A binder for this site on TsaE, a tRNA threonylcarbamoyladenosine biosynthesis protein from Alphaproteobacteria, faced a mixed chemical problem. Aromatic and aliphatic side chains lay among charged residues and exposed backbone, so covering the greasy parts also meant accommodating their polar neighbors. All structures and outcomes here were computed, and none was measured in an experiment.

Target sequence: MSASPQPRSPSHAVIEIALPGPGDTAALAGVVAGVAGRGDVIGLSGDLGAGKTTFARAFIYARDEAAGASVHEEVPSPTFTLVQIYQCGDVPVWHFDLFRIARPEDAIELGIDEAFSTAISLIEWPERLGSLCPRDRLDIRLEMVDGGAARKARLTGHGSWAARLGRLDLHG

Starting nanobody sequence: QLQLVESGGGLVQAGGSLRLSCTASGSTTAMGWFRQGPGKEREFVAVIFIYIDEIYYVDSVKGRFTISRDNAKNTLYLQMNSLKSEDTAVYYCAAKPSIKDNRIYWGKGTRVTVSS

Numbering ran sequentially along each chain, without an antibody scheme. Each design was made from the best so far, called the reference, and compared with it. In the starting model, binder Phe34, Val47, Phe49, Ala94 and Ile104 surrounded target Phe80, while binder Lys100 and Asn102 lay against the target strand carrying Ile85.

With Ile104 to Met engineered into the binder, the target was predicted to find it a looser partner. Isoleucine had rested on target Phe80 and Thr81, whereas the methionine design could not be placed reliably. A branched, less flexible side chain may have suited that loop better.

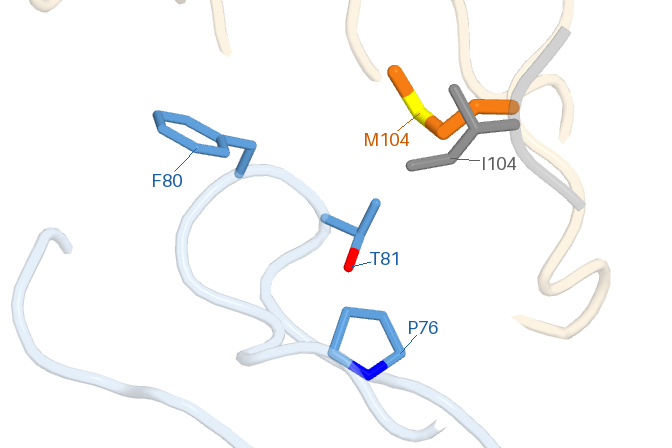
Ile104 to Met beside target Pro76, Phe80 and Thr81, with the old side chain gray, the new one orange and target residues blue. Dashes in these pictures mark polar contacts in a single prediction; a bond that most other predictions lack is treated as absent in the text.

Ala30 to Val and Asn102 to Gly, placed together in the reference, shifted predicted binding very unfavorably. Ala30 had only grazed target Phe80, but Asn102 had touched target Gln84 and hydrogen-bonded to Glu73 and the Ile85 backbone. No dependable complex emerged. Losing the amide was a plausible cause, though the swaps were not separated.

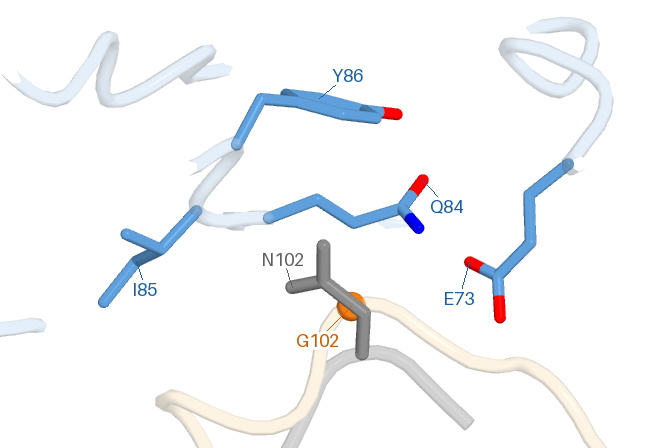
Asn102 to Gly near target Glu73, Gln84 and Ile85.

The computed verdict on Glu54 to Met with Lys96 to Tyr was greatly reduced binding. Glu54 had sat near the similarly charged target Asp106, and Lys96 had brushed target Phe80 and Val83. Those contacts did not explain the loss, and the new arrangement was uncertain.

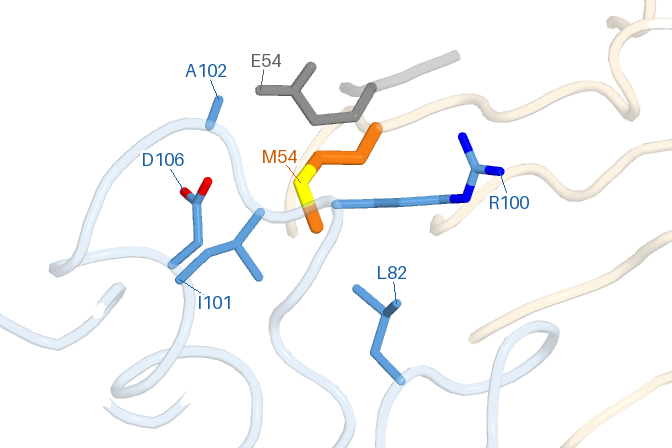
Glu54 to Met near target Arg100, Ala102 and Asp106.

Asn102 to Lys made the binder a much looser predicted partner, with no settled position on the target. A long, charged side chain probably could not reproduce the short amide's fit against the target's Ile85 backbone.

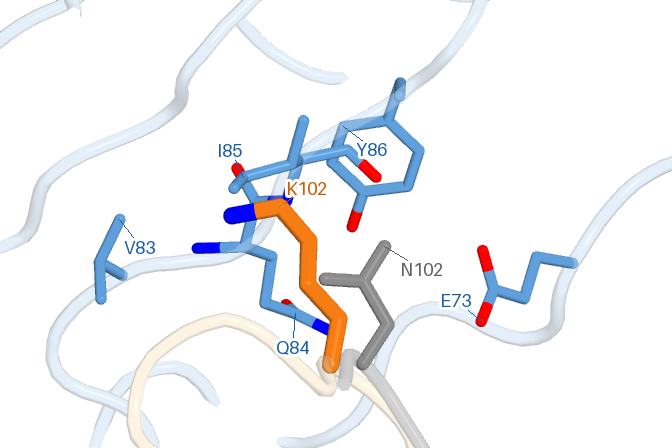
Asn102 to Lys, laid onto the earlier design's pose, beside target Glu73, Gln84 and Ile85.

Ala30 to Asp with Lys100 to Ser moved modelled binding sharply downward. Lys100 had lain across target Ile85 and Trp94 and formed a salt bridge with Glu114. The pair removed that side chain and introduced a charge near target Phe80. Either could have mattered, and no trustworthy model was available to inspect.

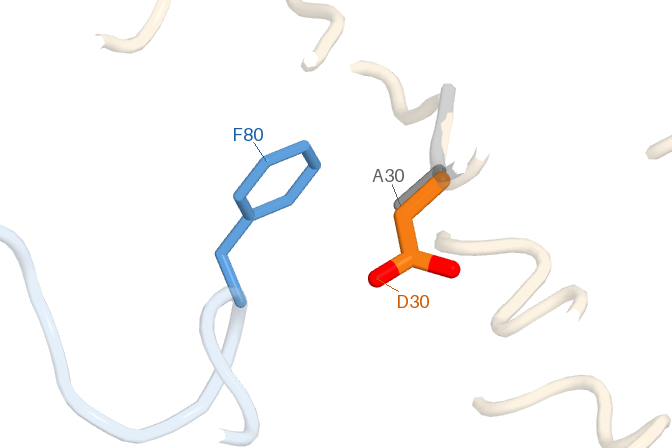
Ala30 to Asp, laid onto the earlier design's pose, near target Phe80.

For Lys96 to Ala with Arg103 to His, the prediction was much weaker binding. Lys96 had made only glancing contact with target Phe80 and Val83, and Arg103 had no consistent target partner. The design could not be positioned with confidence, and the cause remained unclear.

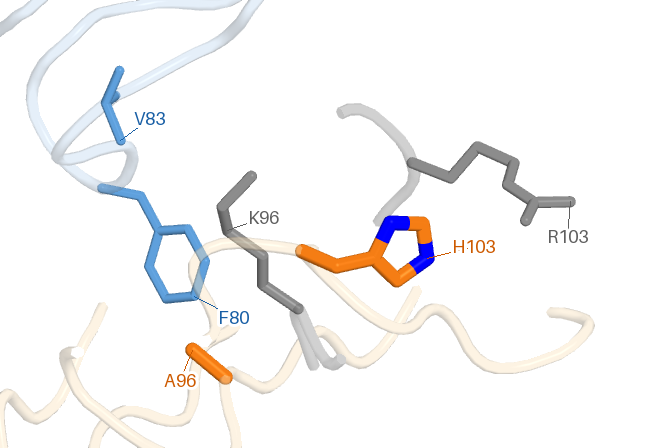
Lys96 to Ala and Arg103 to His, with target Phe80 and Val83.

With Tyr51 to Leu, the target was expected to find the binder a tighter partner. Both side chains merely skimmed target Glu109, but neighboring binder Ile52 gained contact with target Leu110. The benefit may therefore have been indirect, with the smaller residue letting its loop settle against the target helix. This design became the reference.

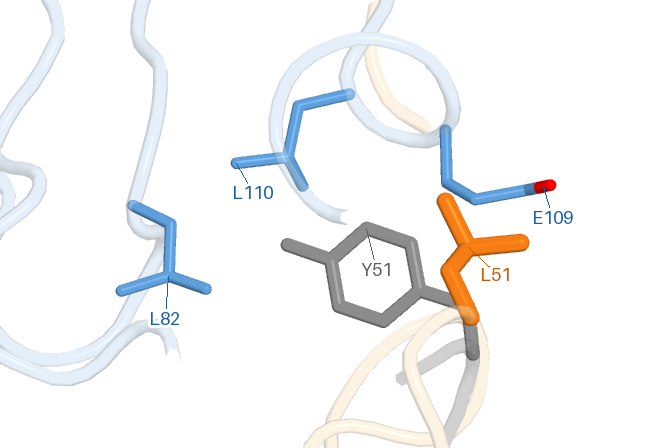
Tyr51 to Leu near target Leu82, Glu109 and Leu110.

Asn102 to Ser shifted predicted binding unfavorably. Asparagine had fitted against target Gln84 and Ile85, bonding to the latter's backbone, while serine only brushed these residues and Glu73. Serine was polar but apparently too short to keep the bond.

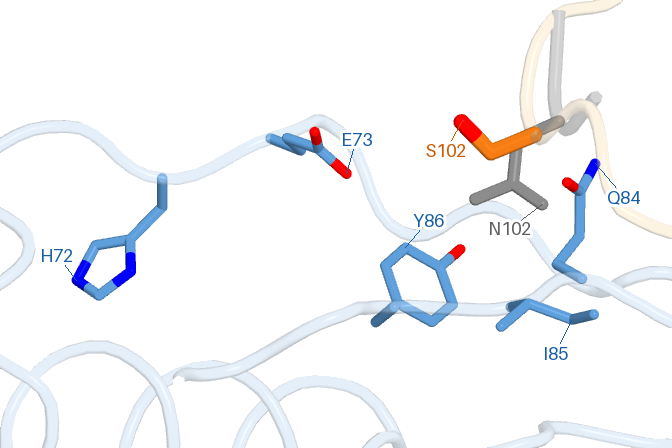
Asn102 to Ser beside target Glu73, Gln84 and Ile85.

The modelled verdict on Lys100 to Tyr was improved binding. Tyrosine kept the contacts with target Ile85 and Trp94 and replaced the Glu114 salt bridge with packing and a hydrogen bond. Binder Ile99 also reached target Val83, so the whole loop may have fitted better. The swap was carried forward alongside Leu51.

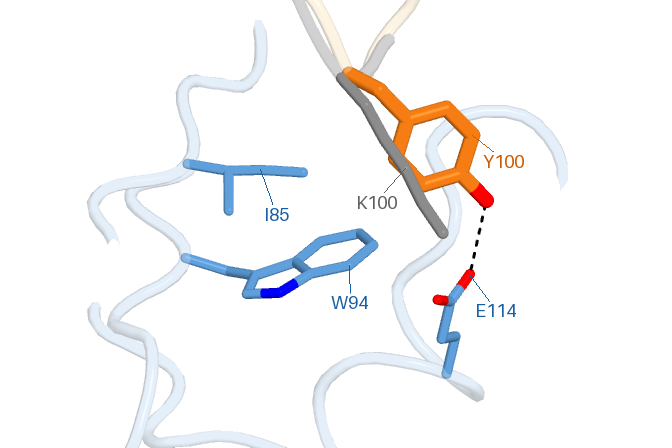
Lys100 to Tyr among target Ile85, Trp94 and Glu114.

Tyr100 to Met yielded a far looser partner in the prediction, without a credible bound arrangement. Methionine lacked both the ring that had met target Ile85 and Trp94 and the hydroxyl that had bonded to Glu114, although this did not establish that either was required.

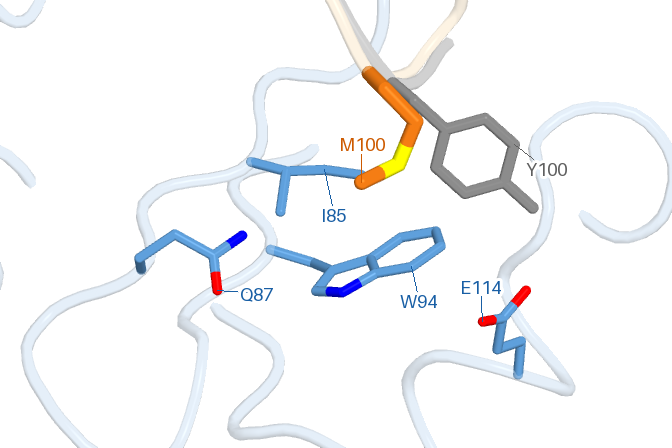
Tyr100 to Met near target Ile85, Trp94 and Glu114.

Asn102 to His, placed in the reference, lowered computed binding steeply. Asparagine had hydrogen-bonded to target Glu73 and the Ile85 backbone, while the histidine design's placement was unresolved. The ring could also form hydrogen bonds, but probably presented them with unsuitable geometry.

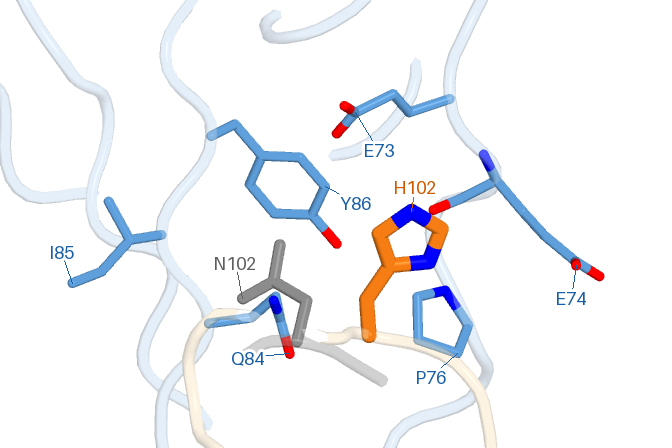
Asn102 to His beside target Glu73, Gln84 and Ile85.

The verdict on Phe49 to Tyr with Glu54 to Arg was greatly improved predicted binding. Tyr49 retained the ring's contacts with target Phe80, Leu82 and Arg100, adding hydrogen bonds to Arg100 and the backbone of Thr79 and Phe80. Arg54 stayed against target Ala102, removed the like-charge pairing with Asp106 and bonded to the Arg100 backbone. Binder Phe44 also joined the cluster around target Phe80. Both swaps plausibly satisfied polar groups beside the hydrophobic patch, but neither could be credited alone. Both entered the reference.

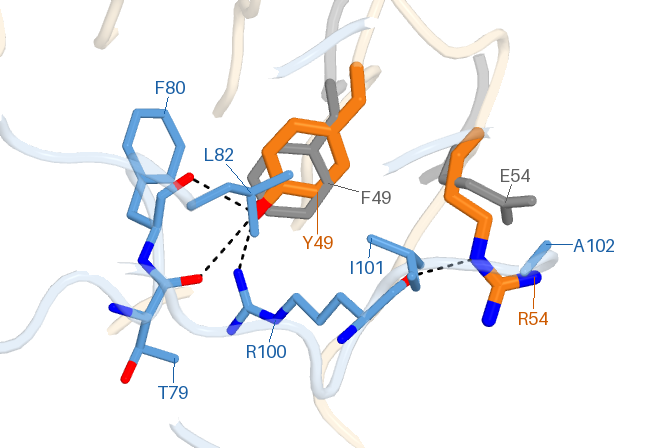
Phe49 to Tyr and Glu54 to Arg, with target Thr79, Phe80, Leu82, Arg100 and Ala102.

Given Asn102 to Ile, the binder was modelled as a much looser partner. Isoleucine touched target Gln84 and Tyr86 but lost the Ile85 backbone bond, and binder Phe44 left target Phe80 as other contacts rearranged. Hydrophobic contact seemed a poor substitute for the amide.

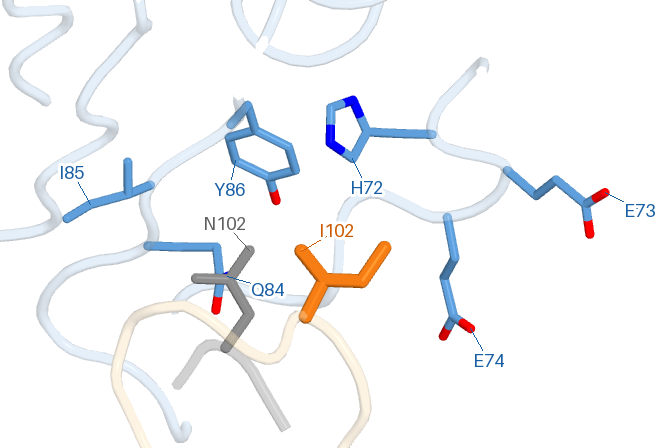
Asn102 to Ile beside target Gln84, Ile85 and Tyr86.

Tyr100 to Thr left predicted binding about where it was. Threonine only grazed target Ile85, giving up Trp94 and the Glu114 bond, and binder Ile99 also lost target Trp94. The contacts did not explain why threonine was tolerated when methionine was not. The reference kept tyrosine.

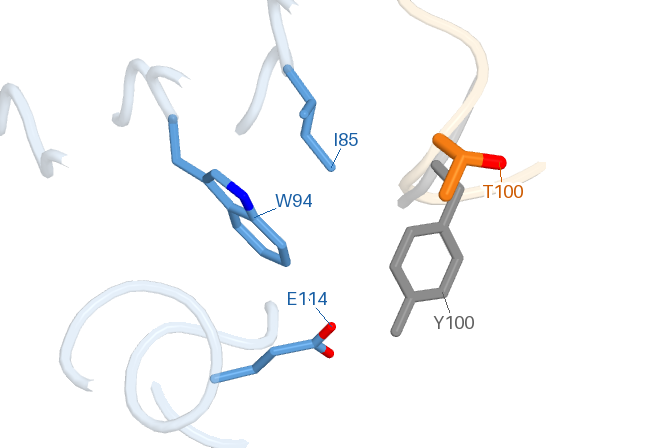
Tyr100 to Thr near target Ile85, Trp94 and Glu114.

For Arg54 to Glu with Lys96 to Gln, the computed result was reduced binding. Glutamate restored the negative charge near target Asp106 and lost the Arg100 backbone bond. Glutamine still touched target Thr81 but lacked the bond that Lys96 made to the target's Val83 backbone in this reference. Either swap could have contributed.

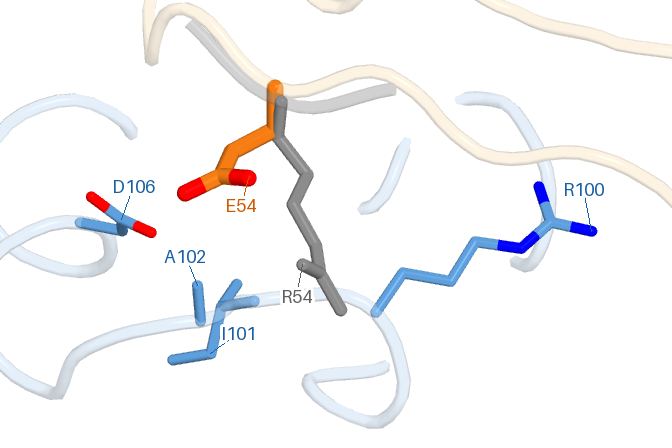
Arg54 to Glu near target Arg100, Ala102 and Asp106.

With Ile52 to Phe and Asn102 to Met, the target was predicted to hold the binder far more loosely. Phe52 kept target Asp106 and Leu110 but exchanged Glu109 for Leu82. Met102 scarcely reached target Gln84 and Ile85, losing the backbone bond. That echoed the other Asn102 replacements, although the phenylalanine's share was unknown.

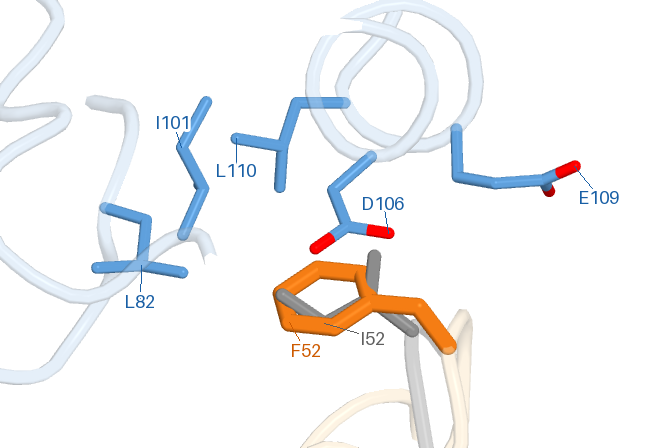
Ile52 to Phe among target Leu82, Asp106, Glu109 and Leu110.

Lys96 to Leu shifted modelled binding very unfavorably. Leucine lay against target Phe80 and Thr81 but could not donate lysine's hydrogen bond to the Val83 backbone. Binder Ile99 gained a backbone bond with target Ile85, while binder Arg54 lost its bond to target Arg100. The lysine's polar tip apparently mattered more than added hydrophobic contact.

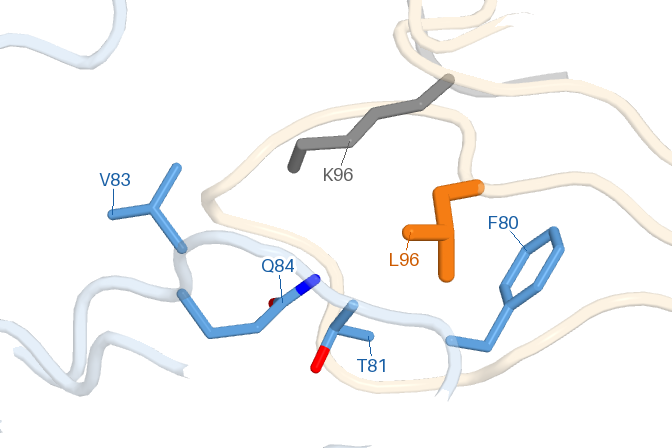
Lys96 to Leu beside target Phe80, Thr81 and Val83.

The best design in the series combined Phe49 to Tyr, Tyr51 to Leu, Glu54 to Arg and Lys100 to Tyr. It ranked far above the start in predicted binding, and its interface was modelled with confidence.

Final sequence: QLQLVESGGGLVQAGGSLRLSCTASGSTTAMGWFRQGPGKEREFVAVIYILIDRIYYVDSVKGRFTISRDNAKNTLYLQMNSLKSEDTAVYYCAAKPSIYDNRIYWGKGTRVTVSS

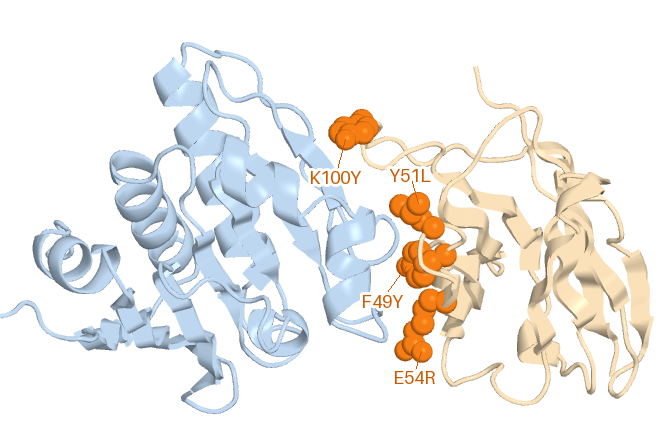
The whole final complex, with the target pale blue, the binder pale orange and side chains differing from the start as orange spheres.

The predictions favored a hydrophobic pocket for target Phe80, built from binder Phe34, Phe44, Val47, Tyr49, Ala94 and Ile104, with isoleucine preferred over methionine at 104. Binder Leu51, Ile52 and Ile99 supplied aliphatic contact with the target helix around Glu109 and Leu110. At binder position 100, tyrosine outranked lysine and threonine did about as well as tyrosine, but methionine fared badly.

Around that packing, the predictions favored side chains able to hydrogen-bond to the target's backbone: binder Tyr49 and Arg54 as a pair, Lys96 reaching target Val83, and Asn102 reaching target Ile85. Every design that replaced binder Lys96 or Asn102 ranked lower. The changes to avoid were trading those polar groups for grease, altering the size or shape of the amide at 102 and, less certainly, placing an acid beside target Asp106.